Mutations in a helical minibinder against a CHAD domain protein

The starting design is a 94-residue minibinder that lays its second helix against a largely helical surface of a CHAD domain-containing protein from Cyclobacteriaceae. All structures and effects here come from comparing computed models, not from measurement.

Target sequence: MQTKVSPVFSVFEKSHQEAIQLFFELSKRIRSKKAGQLYDKLLYLELFADLIGKIHFEQKELSNQLIRDFRPLEKDLKKIIRLKAVEQGLEKRQSNLAIRYNSYEQFIQTHKRGLHKVAFDRIVGSTTLEWSQLLDQVKKSSKGIKVLEVSTAIHQLVQDELEFFELEWKKGMDSRAYKDLHLGLQKIMKLEQLLGHLGLNPIFIARIHTEMKQMIDSLDSWYVNHLEIQFLSQFLAEKPKVSQKYLDWAKELKQKKKGLSSVIEKQASQLFAKILG

Starting design: GDERERERDRIDDAVLRVAFRLRVLAHRAVRAFAAAGGASAATRAEFRSLNVYFKYYVIRIKYAIADDDDVDYRDVVQVFVELAKLERELRRVL

The binder's Tyr56, Ile59, Arg60 and Tyr63 gather around target Phe164, while its Tyr53 rests on target Leu167. Salt bridges flank this patch: binder Lys55 pairs with target Asp160 and Glu163, and binder Lys62 with target Asp50. In the following loop, Asp67 and Asp69 reach target Lys179 and Arg82, respectively. Each trial is compared with the incumbent, the best design up to that point.

1. R60M, in helix 2, lowers predicted affinity. The arginine lies against target Phe164, close to the like charge of target Lys171. Methionine would remove that repulsion, but the variant cannot be placed reliably on the target, so its contacts offer no explanation. The starting design stays.

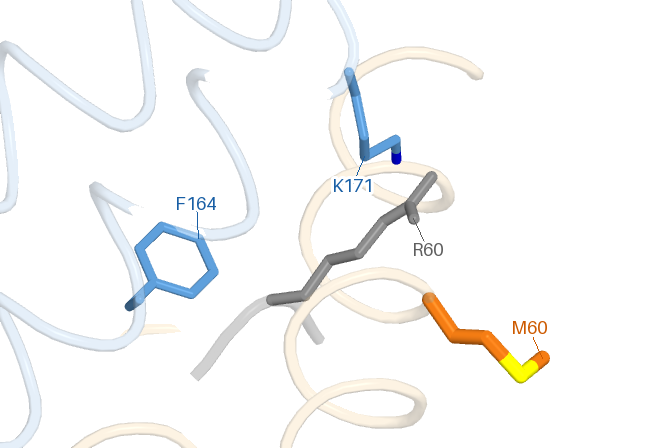
R60M overlaid on the earlier pose, with the old side chain gray, the new one orange, and target Phe164 and Lys171 blue. Here and below, any dashes link polar atoms that lie close in one sampled model; the text counts only contacts that most of the models share.

2. With D13E, in helix 1, predicted affinity increases greatly. Aspartate has no stable partner, whereas glutamate, one methylene longer, reaches target Ile67. Binder Leu16 also settles on Ile67, binder Arg28 pairs with target Glu58, and binder Ile65 gains a backbone hydrogen bond with target Arg71. Better seating of helix 1 plausibly outweighs the lost bridge from binder Asp69 to target Arg82. D13E is carried forward.

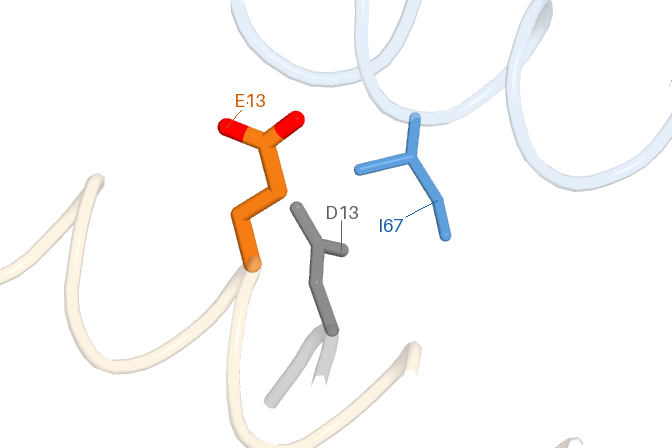
D13E beside target Ile67, with the old binder overlaid on the new pose.

3. L25Q in helix 1, with V79S and F80L in helix 3, has a large positive predicted effect. None of these positions holds a steady target contact before or after, so they may act through the packing of the bundle, and none can be credited alone. Elsewhere, binder Glu5 pairs with target Lys75, and binder Arg60 trades target Phe164 for a salt bridge with target Glu168. All three mutations enter the incumbent.

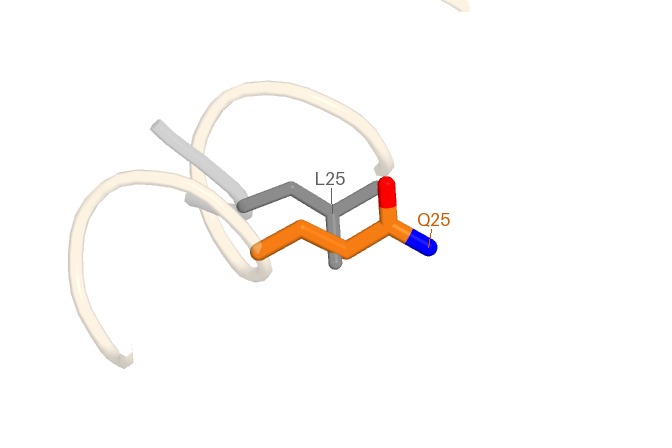
L25Q, with no target residue near enough to draw.

4. Combining D12Y, R60M and I65T is expected to reduce affinity sharply. In the incumbent, Asp12 forms a salt bridge and Ile65 a backbone hydrogen bond with target Arg71, while binder Arg60 pairs with target Glu168. The variant has no dependable pose. Removing paired charges from both helices is a likely cause, though the individual costs are unknown.

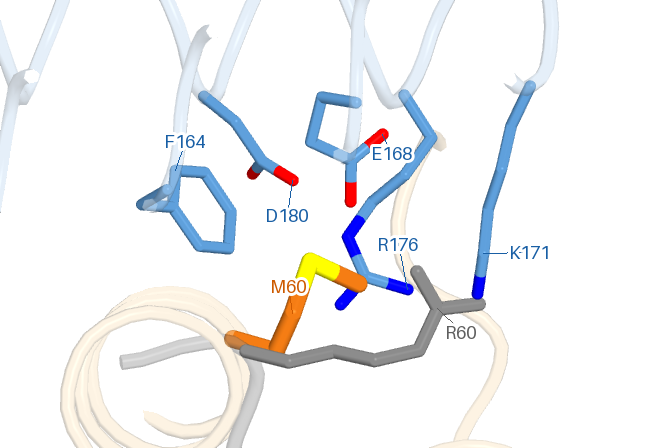
R60M overlaid on the earlier pose, near target Phe164, Glu168, Lys171 and Arg176.

5. For Y56V, in helix 2, predicted affinity is much lower. Tyrosine spans target Phe164, Leu167 and Glu168 and hydrogen-bonds to the glutamate. Valine still touches the hydrophobic pair but loses Glu168, and binder Arg60 loses its backbone hydrogen bond with target Arg176. The site appears to need the ring's reach and its polar tip.

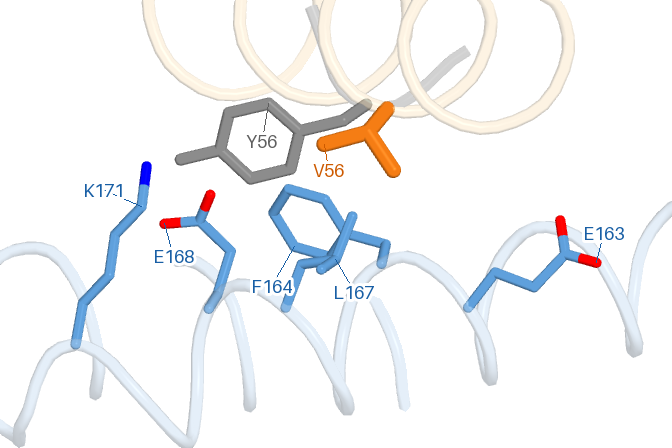
Y56V among target Phe164, Leu167, Glu168 and Lys171.

6. Y57E, next along the helix, is predicted to be harmless. Neither side chain engages the target consistently, which probably explains why so different a residue is tolerated. Binder Asp68 gains a bridge to target Lys75, while some packing is lost elsewhere. With no net benefit, the incumbent stands.

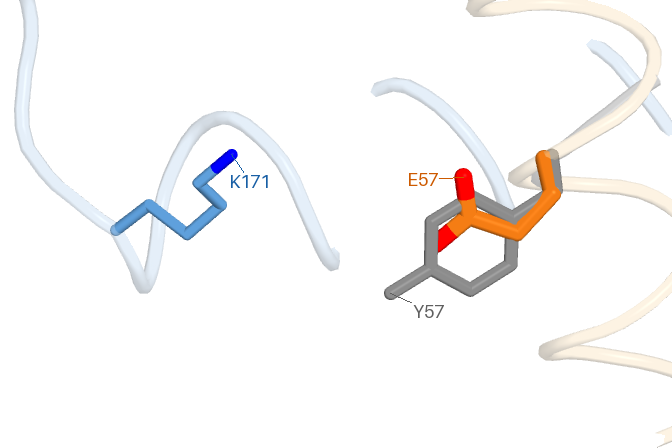
Y57E and target Lys171.

7. R48K leaves predicted affinity essentially unchanged. This helix 2 position keeps its positive charge and has no lasting target contact in either form. Binder Lys62 comes near the like charge of target Lys187, at no evident cost. The mutation is not kept.

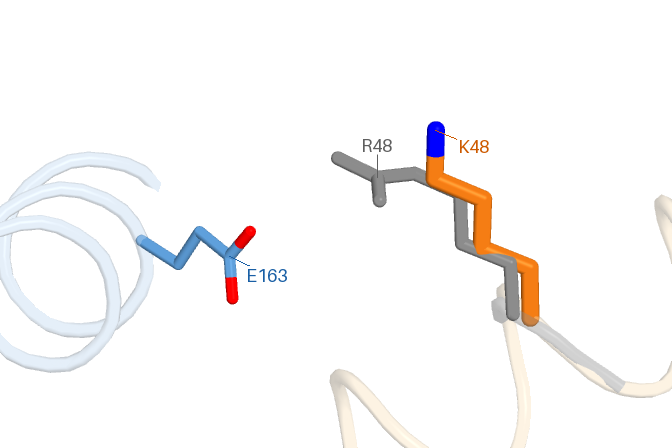
R48K and target Glu163.

8. The predicted effect of R17M, in helix 1, is neutral. Arginine only grazes target Asn64, whereas methionine packs against it. Binder Lys62 also gains a bridge to target Glu46 while approaching target Lys187. The added contacts bring no overall advantage, so arginine stays.

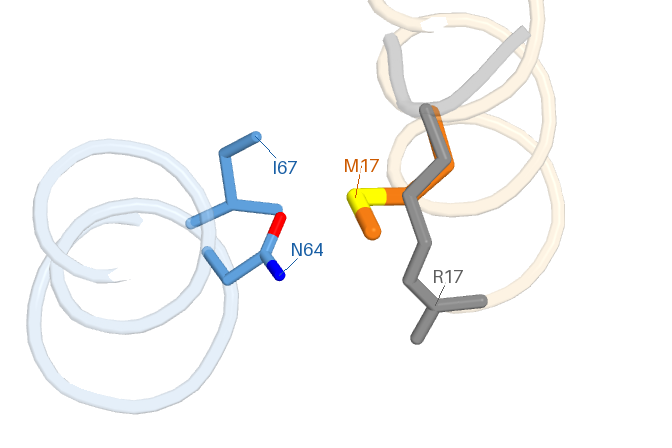
R17M beside target Asn64 and Ile67.

9. K62H, in helix 2, makes little difference to predicted affinity. Histidine gives up the lysine's salt bridge with target Asp50 and finds no new partner. Either that bridge is worth little, or changes elsewhere compensate, such as a new hydrogen bond from binder Asp69 to target Gln230. The incumbent is unchanged.

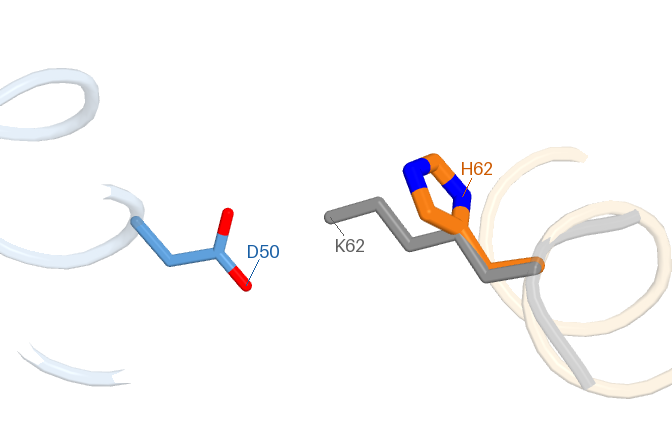
K62H and target Asp50.

10. Together, R31I, R48A and Y63M are predicted to be very harmful. Binder position 31 loses its packing against target Phe57, while position 48 has no stable contact to lose. Methionine at 63 still meets target Phe164, Asp180 and Leu183, but lacks the tyrosine's contact with Gly184 and hydrogen bond to Glu161. Helix 1 also loses bridges to target Arg71 and Lys75, so the damage may have several sources.

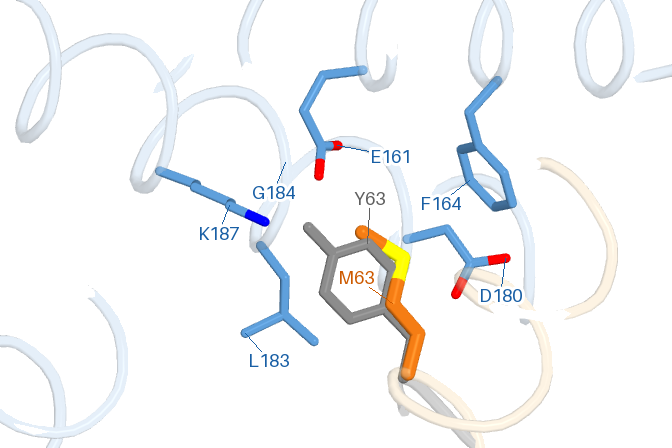
Y63M among target Glu161, Phe164, Asp180, Leu183 and Gly184.

11. With V24I, Y63F and D75H, predicted affinity decreases steeply. The incumbent's Val24 sits against target Phe57 and Glu58, and its Asp75, in helix 3, pairs with target Arg176. Histidine removes that negative charge, and phenylalanine lacks the hydroxyl with which binder Tyr63 can bond to target Glu161. These are only candidate causes, since the variant's placement is uncertain.

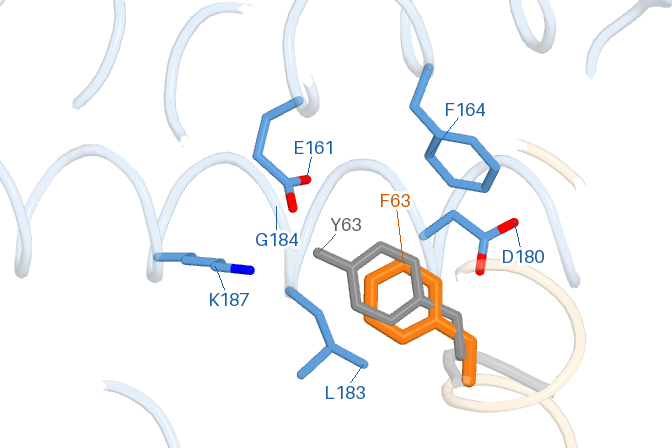
Y63F with target Glu161, Phe164, Asp180 and Leu183.

12. I59A, in helix 2, has a strongly negative predicted effect. Isoleucine fits against target Asp160, Glu161 and Phe164, but alanine reaches only Phe164. Binder Val52 and Lys55 also lose their packing on target Glu163 and Asp160, respectively. The branched side chain seems to fill space that keeps this stretch of helix seated.

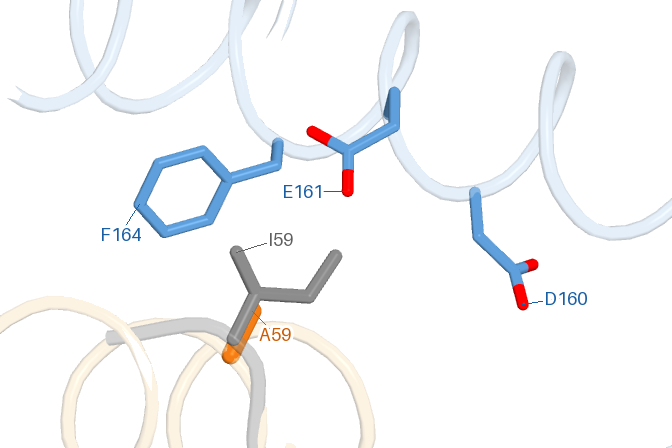
I59A facing target Asp160, Glu161 and Phe164.

13. L83A, in helix 3, is expected to enhance affinity. Neither residue makes a persistent target contact. Binder Ile59 slips off target Glu161 and binder Lys62 nears target Lys187, and neither change explains the gain. An adjustment within the bundle is possible. This variant becomes the incumbent.

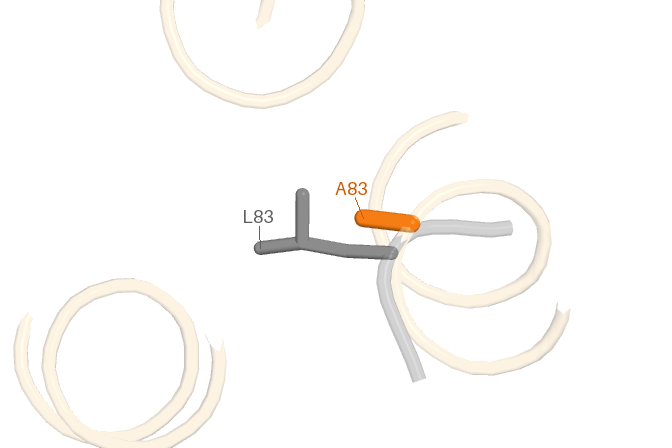
L83A, with no target residue within drawing distance.

14. After E5D, near the start of helix 1, predicted affinity is about the same. Glutamate bridges target Lys75 and Lys79, while the shorter aspartate merely brushes Lys79. These peripheral pairs may contribute little, as is common for salt bridges exposed to water. Glutamate is retained.

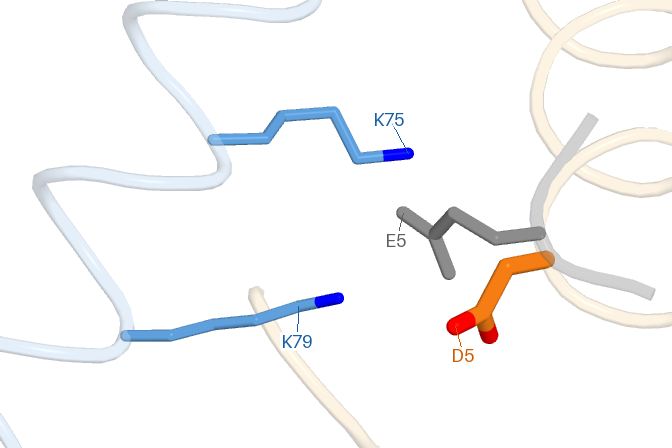
E5D beside target Lys75 and Lys79.

15. D12L, F20A and R60Q jointly give a far lower predicted affinity. In helix 1, leucine forfeits the bridges to target Arg71 and Lys75, and alanine loses the ring's packing on target Lys60. In helix 2, glutamine gives up the bridge to target Glu168 and only skims target Phe164 and Arg176. The binder shifts on the target, perhaps because both helices lose anchors at once.

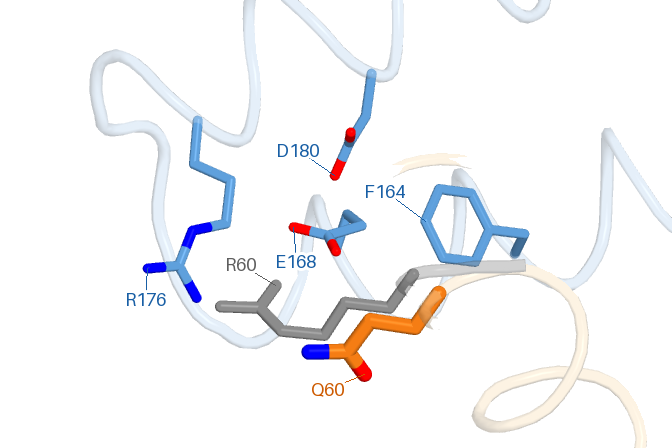
R60Q near target Phe164, Glu168, Arg176 and Asp180.

16. The set D9W, E13W and Y63H is predicted to be harmful. Binder Trp9 exchanges bridges to target Arg71 and Lys75 for packing on Pro72, Lys75 and Arg122, and binder position 13 moves from target Ile67 to Asn64 and Arg68. Binder His63 hydrogen-bonds to target Asp180 instead of Glu161. The new packing apparently fails to repay the lost interactions, though no single mutation can be blamed.

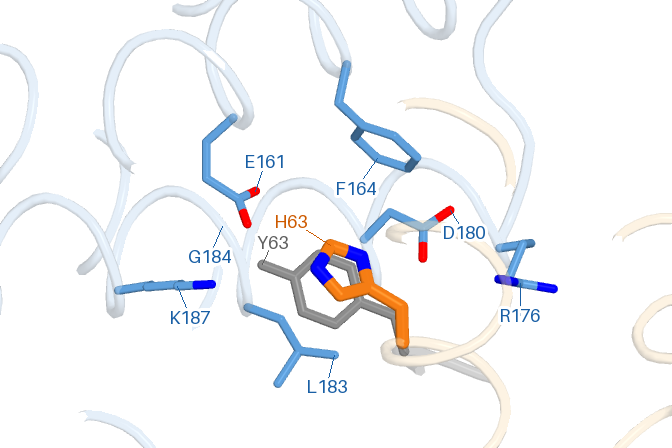
Y63H among target Glu161, Phe164, Asp180 and Leu183.

The best design overall is the incumbent from trial 13, carrying D13E, L25Q, V79S, F80L and L83A. Its interface is modelled with confidence, and its predicted affinity is much higher than that of the start.

Final design: GDERERERDRIDEAVLRVAFRLRVQAHRAVRAFAAAGGASAATRAEFRSLNVYFKYYVIRIKYAIADDDDVDYRDVVQSLVEAAKLERELRRVL

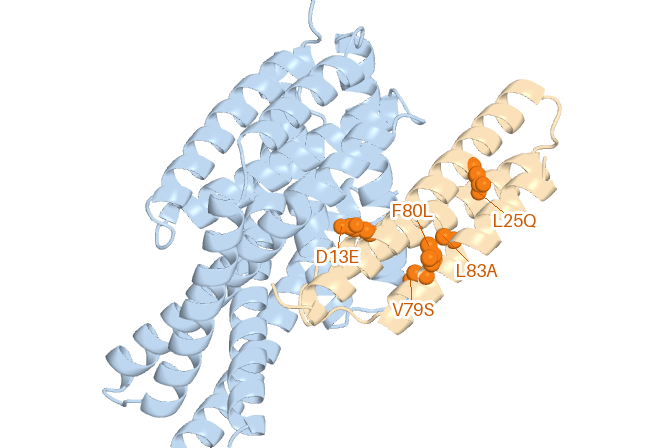
The final complex, with the target pale blue, the binder pale orange and side chains that differ from the start as orange spheres.

The predictions favor a binder whose second helix covers target Phe164 with substantial side chains. The clearest evidence is for binder Tyr56, which combines packing with hydrogen bonding, and for the bulky, hydrophobic Ile59. Binder Arg60, paired with target Glu168, is preferred to methionine. Every variant lacking binder Tyr63 also fares worse, consistent with a role for its hydrogen bond to target Glu161, although each carries other mutations.

On helix 1, the models prefer glutamate to aspartate at position 13, where it reaches target Ile67. Acidic residues at binder positions 9 and 12 appear to suit target Arg71 and Lys75, on the evidence of combined mutations only. Binder positions 5, 17, 48, 57 and 62 tolerate the single substitutions tried. Away from the interface, Ala83 is favored, as are Gln25, Ser79 and Leu80 as a group. The predictions argue against shrinking the side chains around target Phe164 and, more tentatively, against trading the paired charges at binder positions 9, 12 and 60 for hydrophobic bulk.